# Mutating a nanobody against a thioredoxin family protein

The target is a thioredoxin family protein, and the sequence used may be one domain of it: MNVGIVFFGASWCRPCKAAWPLTQRMAEEFGVALDYVDVEYGDNRANDVTAIPTVRAYDEHGDMVAEIRGNVSQGQLDAFFGELS

The starting binder is a nanobody, numbered here sequentially along the chain: QVQLVESGGGLVQAGGSLRLSCTASGRTSSIALMAWFRQAPGKEREFLATVRWDGGSTYYMDSVKGRFTISRDKGKNTVYLQMDSLKPEDTAVYYCTAYADGYGAIIYWGQGTQVTVSS

Computed backbone of the complex, before any changes:
């Protein structure tokens, strides 16, 4: 499956600052594209995000196939990226 | 926990103006950003504008830029949406949101206020 990862966050969000480098490392390790969306600047994909940080995977059709919402830890990232393999 | 209450909605003629208010209460010290969204019947929710709580910098979607103005009054824990040159297409329920900085970076939503623009 060819997937793209989107990290939803904000520059003022302390949990986002902790989670972003962990997410970057995992995306590099799995060789998948990673995009950062700042909820402050609007994006159609962010309109239903209820907590930040949130990490989502989208398939080549644009359908969401995985999500971590609000609590992005290394353990959750391990499970999230494992689900994509 | 933050509670948000919107007000100022109503019926207005096309070309008219309204000012919406949204007042935050509860644990408001952690609010970093407030925003406005709207949802018209049968449509997906649409992001409109944000204002940073510190510094007051703003951002607008192109669809409302130049017609809508977001502002805030920190002393009253209130964000405003000044809506000018209203069109029938602006008819929707308008929601304010607050983004709190803290554990679980929670996005709080108001109950919404109806704006109806007649032609």
């Amino acid at each position: 499956m060819n997937v793209g990862i989107v990290f939803f966050g904000a520059s003022w969000c302390r949990p986002c600052k902790a989670a972003w480098p962990l997410t970057q490392r995992m995306a590099e390790e799995f060789g998948v594209a990673l995009d950062y969306v700042d909820v402050e600047y609007g994006d159609n994909r962010a309109n239903d995000v209820t907590a930040i940080p949130t990490v989502r995977a989208y398939d080549e059709h644009g359908d969401m196939v995985a999500e971590i919402r609000g609590n992005v830890s290394q353990g959750q990232l391990d499970a999230f990226f494992g689900e994509l393999s | 926990q933050v509670q948000l209450v919107e007000s100022g909605g109503g019926l207005v003629q096309a070309g008219g103006s309204l000012r919406l208010s949204c007042t935050a209460s509860g644990r408001t010290s952690s609010i970093a950003l407030m925003a406005w969204f709207r949802q018209a019947p049968g449509k997906e929710r649409e992001f409109l504008a944000t204002v940073r709580w510190d510094g007051g910098s703003t951002y607008y979607m192109d669809s409302v830029k130049g017609r809508f103005t977001i502002s805030r009054d920190k002393g009253k824990n209130t964000v405003y949406l000044q809506m000018d040159s209203l069109k029938p297409e602006d008819t929707a329920v308008y929601y304010c949101t607050a983004y709190a900085d803290g554990y679980g970076a929670i996005i709080y939503w108001g109950q919404g206020t109806q704006v109806t623009v007649s032609s």

Both the structures and the binding outcomes described below were computed from models of the target and binder together; none were measured.

## 1. Thr50→His and Tyr59→Trp

The binder with Thr50→His and Tyr59→Trp was predicted to match the starting design, so neither mutation was kept. Both positions are in CDR2. The starting design had no reliably modelled placement on the target, so there were no old contacts to compare. In the mutant, His50 only grazed the target's Trp12 and Glu40, and Trp59 settled on nothing. Contacts this thin would not be expected to add much, which fits the flat result.

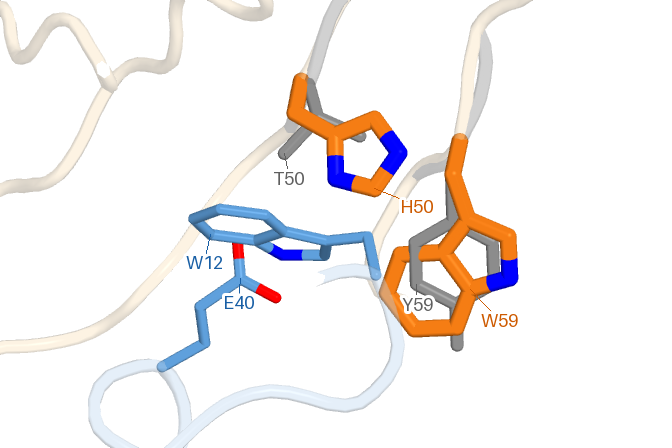
Close-up of Thr50→His and Tyr59→Trp, with the old binder laid onto the new pose: old side chains in gray, new ones in orange, and the target's Trp12 and Glu40 in blue. The close-ups each come from a single predicted structure, whose polar contacts are dashed; some don't hold up in repeat predictions, and the text doesn't count them.

## 2. Tyr99→Leu

The Tyr99→Leu variant of the binder was predicted to lose affinity, and the starting design remained the parent sequence. Residue 99 is in CDR3. Neither the parent nor the mutant had a dependable modelled placement, so the contacts cannot explain the drop. What can be said is that the mutation removed an aromatic ring and a hydroxyl group, leaving a smaller, purely aliphatic side chain. Loss of the ring may have mattered, but that is an inference from chemistry alone.

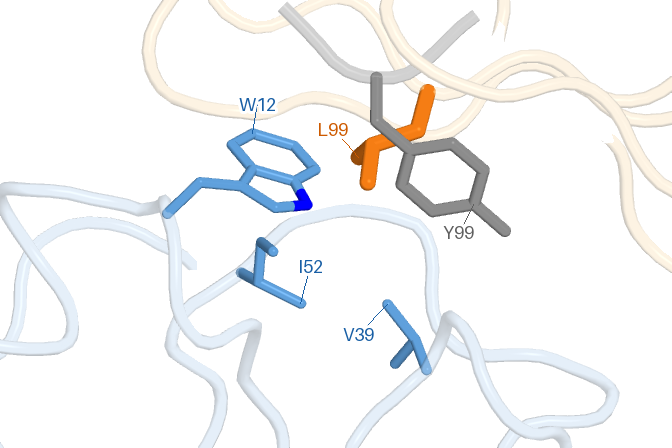
Close-up of Tyr99→Leu, with the target's Trp12, Val39 and Ile52.

## 3. Asp101→Ala

When Asp101→Ala was introduced, the complex with the target was predicted to be no different, and the mutation was not carried forward. This CDR3 change removed a negative charge and left only a small methyl side chain. Once again, neither version was placed on the target with any certainty, so no contact could be credited or blamed. The modest reading is that the aspartate's charge was not contributing noticeably in this early, poorly defined state.

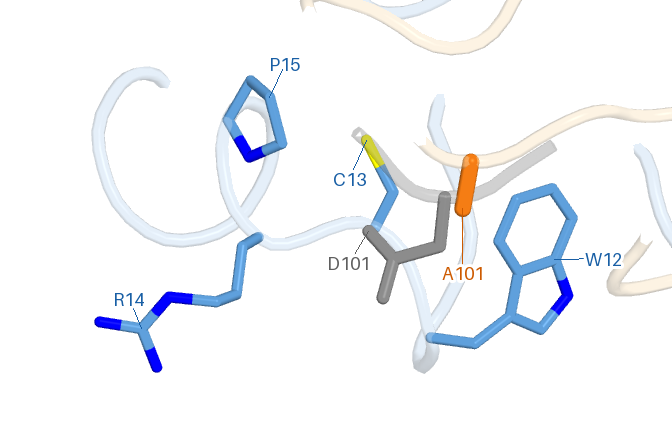
Close-up of Asp101→Ala, with the target's Trp12, Cys13, Arg14 and Pro15.

## 4. Tyr103→Glu and Gly104→Pro

Introduced into the binder, Tyr103→Glu and Gly104→Pro gave a predicted affinity that was greatly improved, and the double mutant became the new parent sequence. The two neighbors are in CDR3. Before the change, the loop had no trustworthy position; afterwards, Glu103 rested against the target's Pro15, and Pro104 sat against the target's Ala51 and Gly70. Proline restricts backbone motion, which may have helped the loop hold one shape. Because the mutations arrived together, however, neither can be given the credit.

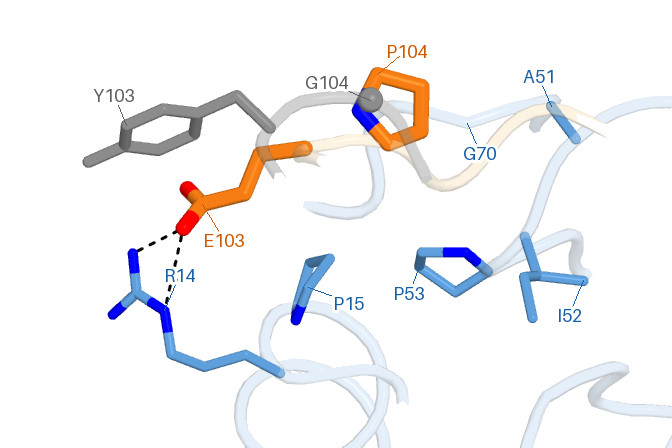
Close-up of Tyr103→Glu and Gly104→Pro, with the target's Arg14, Pro15, Ala51, Ile52, Pro53 and Gly70.

## 5. Tyr59→Ile

Against the target, the Tyr59→Ile variant was predicted to perform worse than the parent sequence, and it was dropped. With the complex now better defined, Tyr59 in CDR2 could be seen lying against the target's Tyr41. Isoleucine made only fleeting contact with the target's Glu40 and Tyr41. Two neighboring interactions also disappeared: the binder's Thr50 no longer hydrogen-bonded to the backbone of the target's Glu40, nor Arg52 to the target's Ser11. The likely reason is the loss of an aromatic ring facing another aromatic residue.

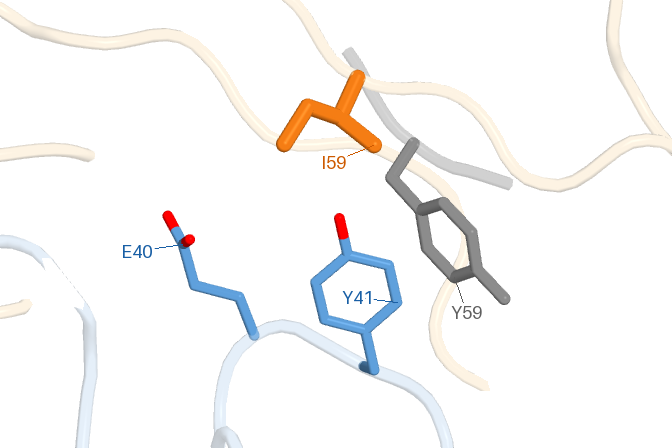
Close-up of Tyr59→Ile, with the target's Glu40 and Tyr41.

## 6. Leu33→Tyr

The short version for Leu33→Tyr: likely much worse binding, so the parent sequence stood. Leu33, in CDR1, nestled against the target's Trp12 and Glu40. Tyrosine kept both contacts and even added a hydrogen bond to the backbone of Glu40. The cost appeared elsewhere in the binder: Phe47 left the target's Tyr41, Thr50 lost its hydrogen bond to the Glu40 backbone, and Arg52 lost the one to Ser11. A plausible inference is that the bulkier side chain disturbed its neighbors, outweighing the one bond it gained.

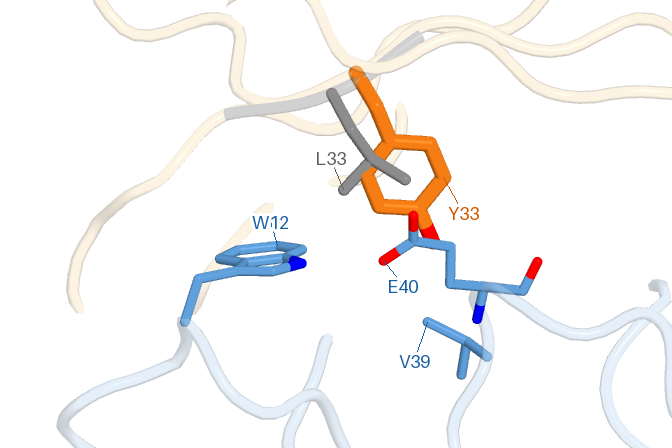
Close-up of Leu33→Tyr, with the target's Trp12, Val39 and Glu40.

## 7. Tyr59→Trp

The binder with Tyr59→Trp was predicted to match the parent sequence, and the tyrosine was retained. This was the same CDR2 change seen in the first mutant, now tested alone in a well-defined complex. Tyr59 lay against the target's Tyr41; Trp59 did the same and also reached the target's Gly42. One aromatic side chain had replaced another, so the character of the contact was probably preserved. The slightly wider reach brought no predicted benefit.

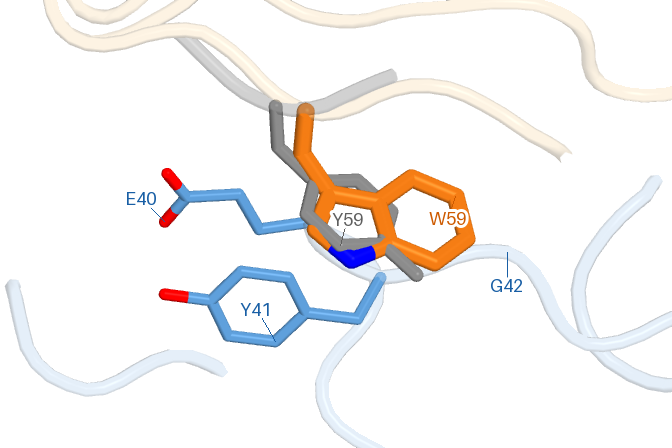
Close-up of Tyr59→Trp, with the target's Glu40, Tyr41 and Gly42.

## 8. Ala105→Asp

The Ala105→Asp variant of the binder was predicted to lose a great deal of affinity, and it was rejected. In the parent sequence, Ala105 of CDR3 fitted against the target's Trp12 and Ile52, and its backbone hydrogen-bonded to the backbone of Ile52. With aspartate there, the model no longer gave a dependable placement on the target at all. The probable reason is that a negative charge is poorly suited to a site lined by a large aromatic and an aliphatic side chain.

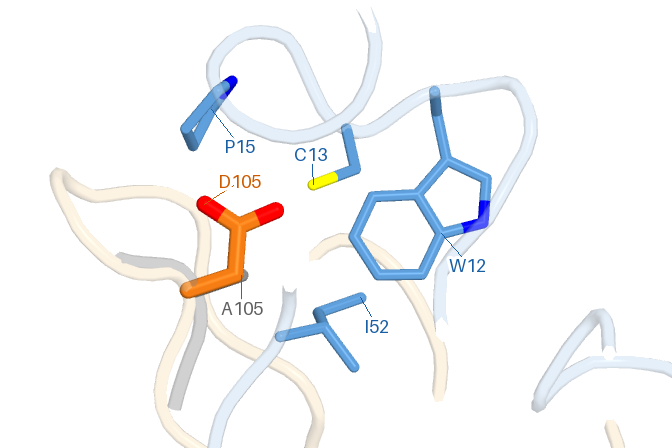
Close-up of Ala105→Asp, with the target's Trp12, Cys13, Pro15 and Ile52.

## 9. Tyr99→His

When Tyr99→His was introduced, the complex with the target was predicted to be weaker, and the tyrosine stayed. Tyr99 rested on the target's Trp12 and Val39, and His99 touched the same two residues, so the list of contacts does not account for the loss. Histidine is still aromatic, but its ring is smaller and more polar. That may make it a poorer partner for these largely nonpolar side chains, an inference that also agrees with the earlier result for leucine.

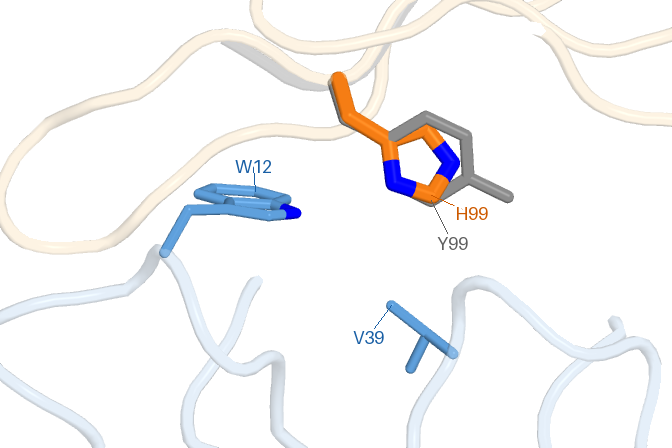
Close-up of Tyr99→His, with the target's Trp12 and Val39.

## 10. Gly102→Tyr

Introduced into the binder, Gly102→Tyr gave a predicted affinity that was compromised, and the mutation was discarded. Gly102 in CDR3 made only marginal contact with the target's Pro15. The tyrosine, despite its size, found no lasting partner on the target, and the binder's nearby Pro104 lost its contact with the target's Ala51. A large side chain with nowhere to settle may well have pushed the loop out of its preferred arrangement.

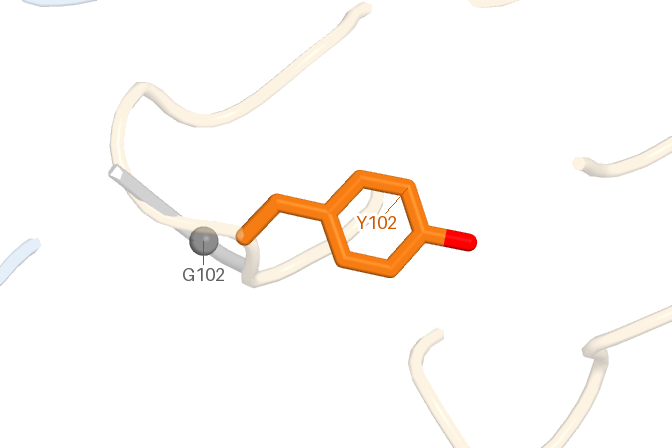
Close-up of Gly102→Tyr, with no target residue near enough to be drawn.

## 11. Thr50→Arg

Against the target, the Thr50→Arg variant was predicted to perform far better than the parent sequence, and it became the new parent. Thr50, in CDR2, had touched the target's Glu40 and hydrogen-bonded to its backbone. Arg50 kept the contact, formed a salt bridge with Glu40 and hydrogen-bonded to the target's Tyr41. Nearby, the binder's Phe47 shifted from Tyr41 to Glu40, while Arg52 exchanged its hydrogen bond to Ser11 and its packing against Glu40 for a hydrogen bond to Tyr41. The gain plausibly came from pairing a positive charge with the target's negative one.

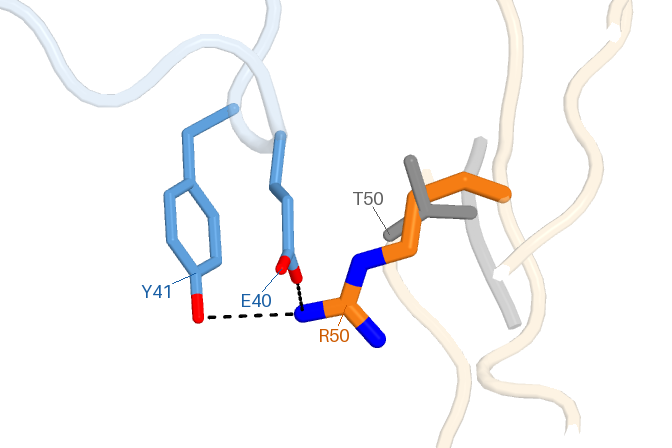
Close-up of Thr50→Arg, with the target's Glu40 and Tyr41.

## 12. Asp101→Arg

The short version for Asp101→Arg: likely better binding, and the mutation was carried forward into a new parent sequence. Asp101 in CDR3 had been lying against the target's Trp12, and Arg101 did so too. Elsewhere in the same loop, the binder's Glu103 now formed a salt bridge with the target's Arg14. A positively charged side chain generally sits more favorably against an aromatic ring than a negatively charged one does, which may explain part of the improvement.

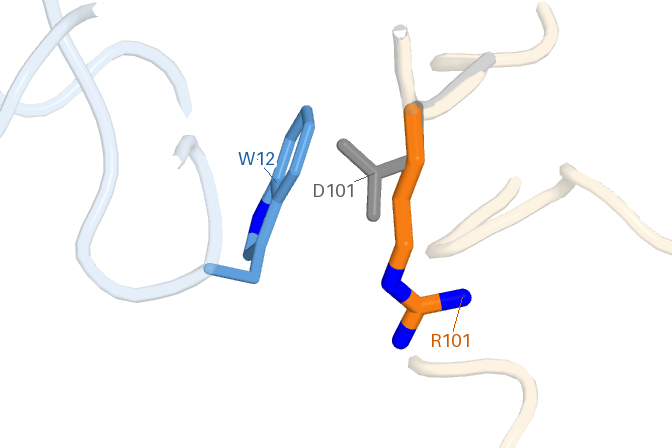
Close-up of Asp101→Arg, with the target's Trp12.

## 13. Tyr59→Lys

The binder with Tyr59→Lys was predicted to underperform the parent sequence by a wide margin, so Tyr59 was kept. Lysine still lay against the target's Tyr41, and the binder's Ile106 even picked up a contact with the target's Ala51. The listed contacts therefore do not reveal the problem. One reasonable inference is that lysine gave up the aromatic ring while adding another positive charge to a CDR2 surface that already carried Arg50 and Arg52.

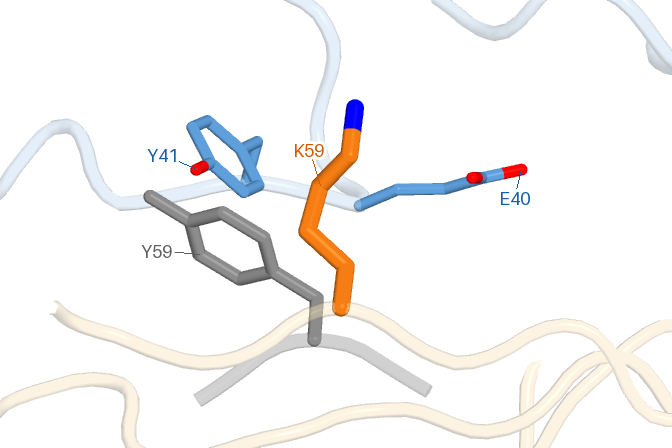
Close-up of Tyr59→Lys, with the target's Glu40 and Tyr41.

## 14. Ala105→Val

The Ala105→Val variant of the binder was predicted to keep its affinity, and the parent sequence was left unchanged. Valine preserved everything alanine had done: it sat against the target's Trp12 and Ile52 and retained the backbone-to-backbone hydrogen bond with Ile52. It also reached the target's Cys13. Valine is only a little larger than alanine and equally nonpolar, so it probably suited the same surroundings, but the additional contact earned nothing in the prediction.

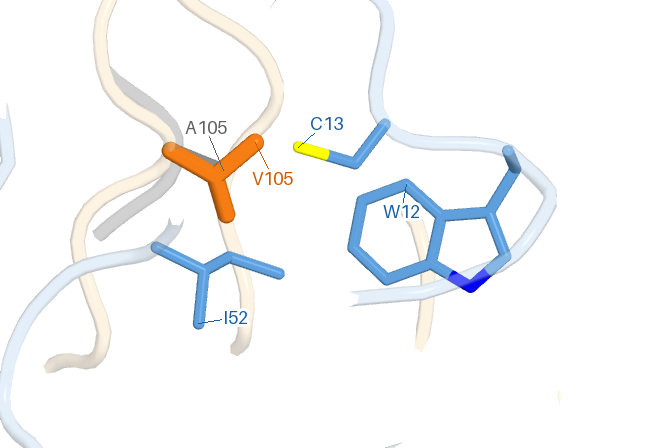
Close-up of Ala105→Val, with the target's Trp12, Cys13 and Ile52.

## 15. Ala105→Glu

When Ala105→Glu was introduced, the complex with the target was predicted to be much weaker, and the mutation was abandoned. On paper, glutamate touched more of the target than alanine had, adding Cys13 and Pro15 to Trp12 and Ile52 while keeping the backbone hydrogen bond with Ile52. The binder's Arg101, however, came away from Trp12. As with aspartate, the likely fault was a negative charge placed among mostly nonpolar residues. More contacts did not mean a better predicted fit.

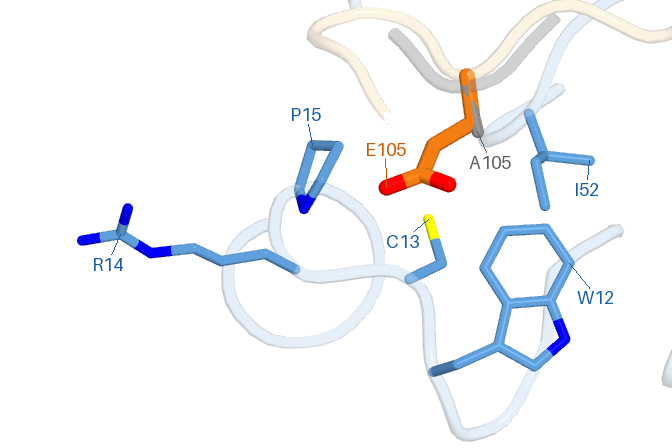
Close-up of Ala105→Glu, with the target's Trp12, Cys13, Arg14, Pro15 and Ile52.

## 16. Ala105→Ile and Ile106→Val

Introduced into the binder, Ala105→Ile and Ile106→Val gave a predicted affinity that was compromised, and neither was kept. Ile105 held on to the target's Trp12 and Ile52 and the backbone hydrogen bond, and added Cys13. At the next position, isoleucine and valine alike brushed only lightly against the target's Thr50 and Ala51. The binder's Arg101 lost its contact with Trp12. Isoleucine may be slightly too large for position 105, but with two mutations made together the cause remains open.

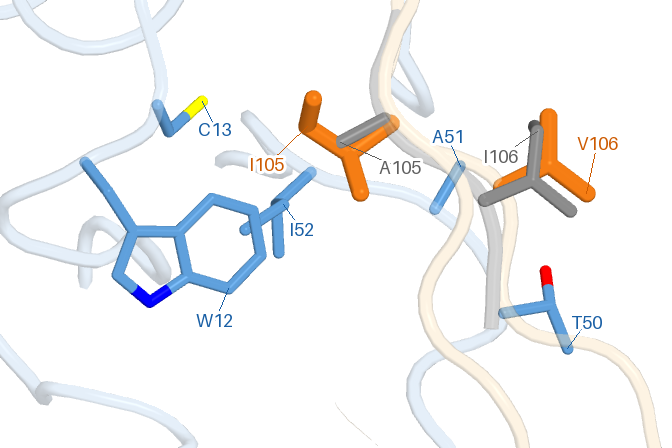
Close-up of Ala105→Ile and Ile106→Val, with the target's Trp12, Cys13, Thr50, Ala51 and Ile52.

## 17. Ile107→Leu

Against the target, the Ile107→Leu variant was predicted to perform on par with the parent sequence, which was retained. Ile107, near the end of CDR3, sat against the target's Val49 and Thr50 and shared a backbone-to-backbone hydrogen bond with Thr50. Leucine kept that bond and the Thr50 contact but left Val49. Among other binder residues, Phe37 lost the target's Asn47 and Arg101 lost Trp12, whereas Arg50 gained a hydrogen bond to the Glu40 backbone, Arg52 packed against Glu40 and Tyr99 reached Ile52. These losses and gains may have roughly balanced.

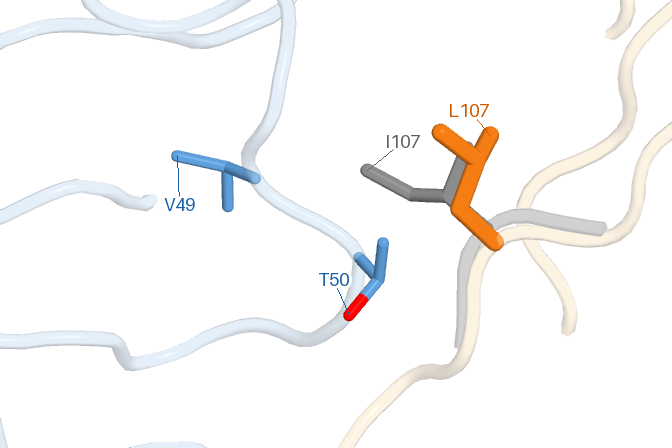
Close-up of Ile107→Leu, with the target's Val49 and Thr50.

## 18. Tyr59→Arg and Ile107→Met

The short version for Tyr59→Arg and Ile107→Met: likely worse binding, so the parent sequence stayed in place. Arg59 still lay against the target's Tyr41, and Met107 kept the backbone hydrogen bond and contact with Thr50 but not Val49. The binder's Arg50 and Arg52 both lost hydrogen bonds to Tyr41, and Arg101 left Trp12. New contacts from Arg52 to Ser11 and from Tyr99 to Val49 and Ile52 did not compensate. A further positive charge in CDR2 may have hurt, as with lysine, but the pair cannot be separated.

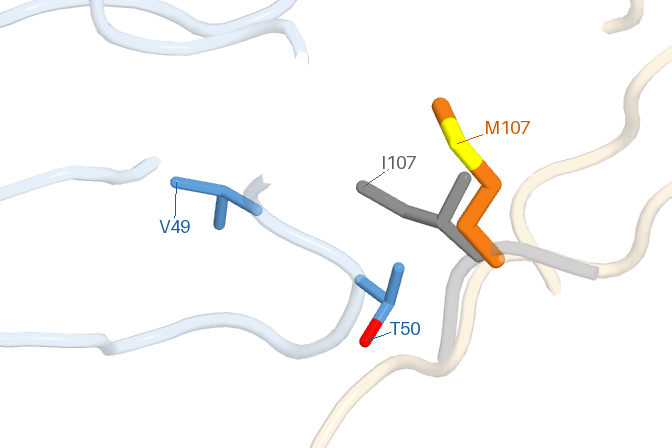
Close-up of Ile107→Met from this double mutant, with the target's Val49 and Thr50.

## 19. Glu103→Trp and Ala105→Val

The binder with Glu103→Trp and Ala105→Val was predicted to match the parent sequence, and neither mutation was adopted. Glu103 had paired with the target's Arg14 and rested on Pro15. Trp103 gave up the salt bridge but covered Arg14, Pro15 and Ala18. Val105 behaved as it had alone, adding Cys13, while the binder's Arg52 lost its hydrogen bond to Tyr41. Broad aromatic contact may have offset the lost charge pairing, though the two changes were not tested separately in this mutant.

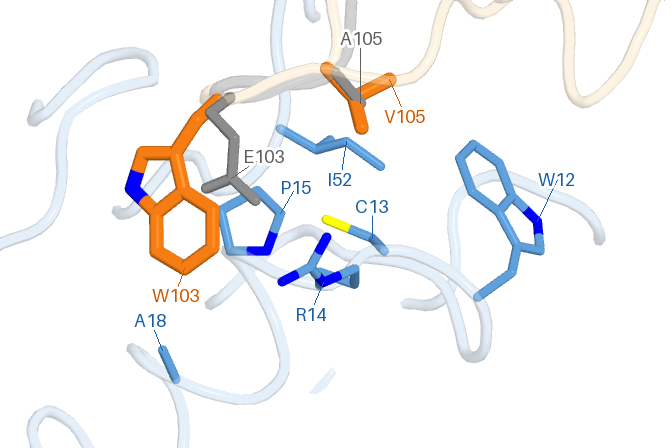
Close-up of Glu103→Trp and Ala105→Val, with the target's Trp12, Cys13, Arg14, Pro15, Ala18 and Ile52.

## The final sequence

The best predicted binder was the parent sequence established by Asp101→Arg. It carries Thr50→Arg, Asp101→Arg, Tyr103→Glu and Gly104→Pro, and was predicted to bind far better than the starting design: QVQLVESGGGLVQAGGSLRLSCTASGRTSSIALMAWFRQAPGKEREFLARVRWDGGSTYYMDSVKGRFTISRDKGKNTVYLQMDSLKPEDTAVYYCTAYARGEPAIIYWGQGTQVTVSS

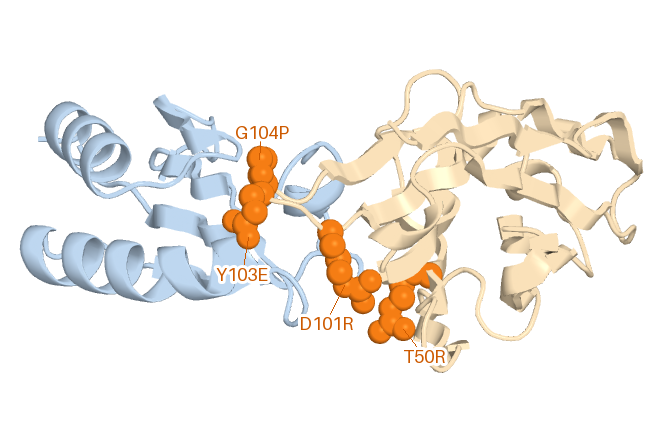
The whole final complex, with the target in pale blue, the binder in pale orange and the side chains that differ from the start as orange spheres.

## What this target wants from a binder

The predictions favor a binder that meets the target's Glu40 and Tyr41 with CDR2 and lays CDR3 across Trp12, Pro15 and Ile52. At position 50, arginine was strongly favored, probably for its charge pairing with Glu40. Position 59 calls for an aromatic side chain opposite Tyr41: tyrosine and tryptophan were equivalent, isoleucine and lysine were worse, and arginine was worse in a double mutant.

In CDR1, leucine at 33 was much preferred to tyrosine. In CDR3, tyrosine at 99 outperformed leucine and histidine. Arginine suited 101 beside Trp12, and glycine at 102 was better left small. Glutamate at 103 and proline at 104 came with a large gain, but only as a pair; tryptophan at 103 also appeared acceptable alongside valine at 105.

Position 105 wants a small, nonpolar residue. Alanine and valine served equally well, acidic side chains were strongly disfavored, and isoleucine is doubtful. At 107, isoleucine and leucine were interchangeable, while methionine remains unresolved. The clearest things to avoid are negative charge at 105, loss of the aromatic ring at 59, and judging a mutation by its number of contacts alone.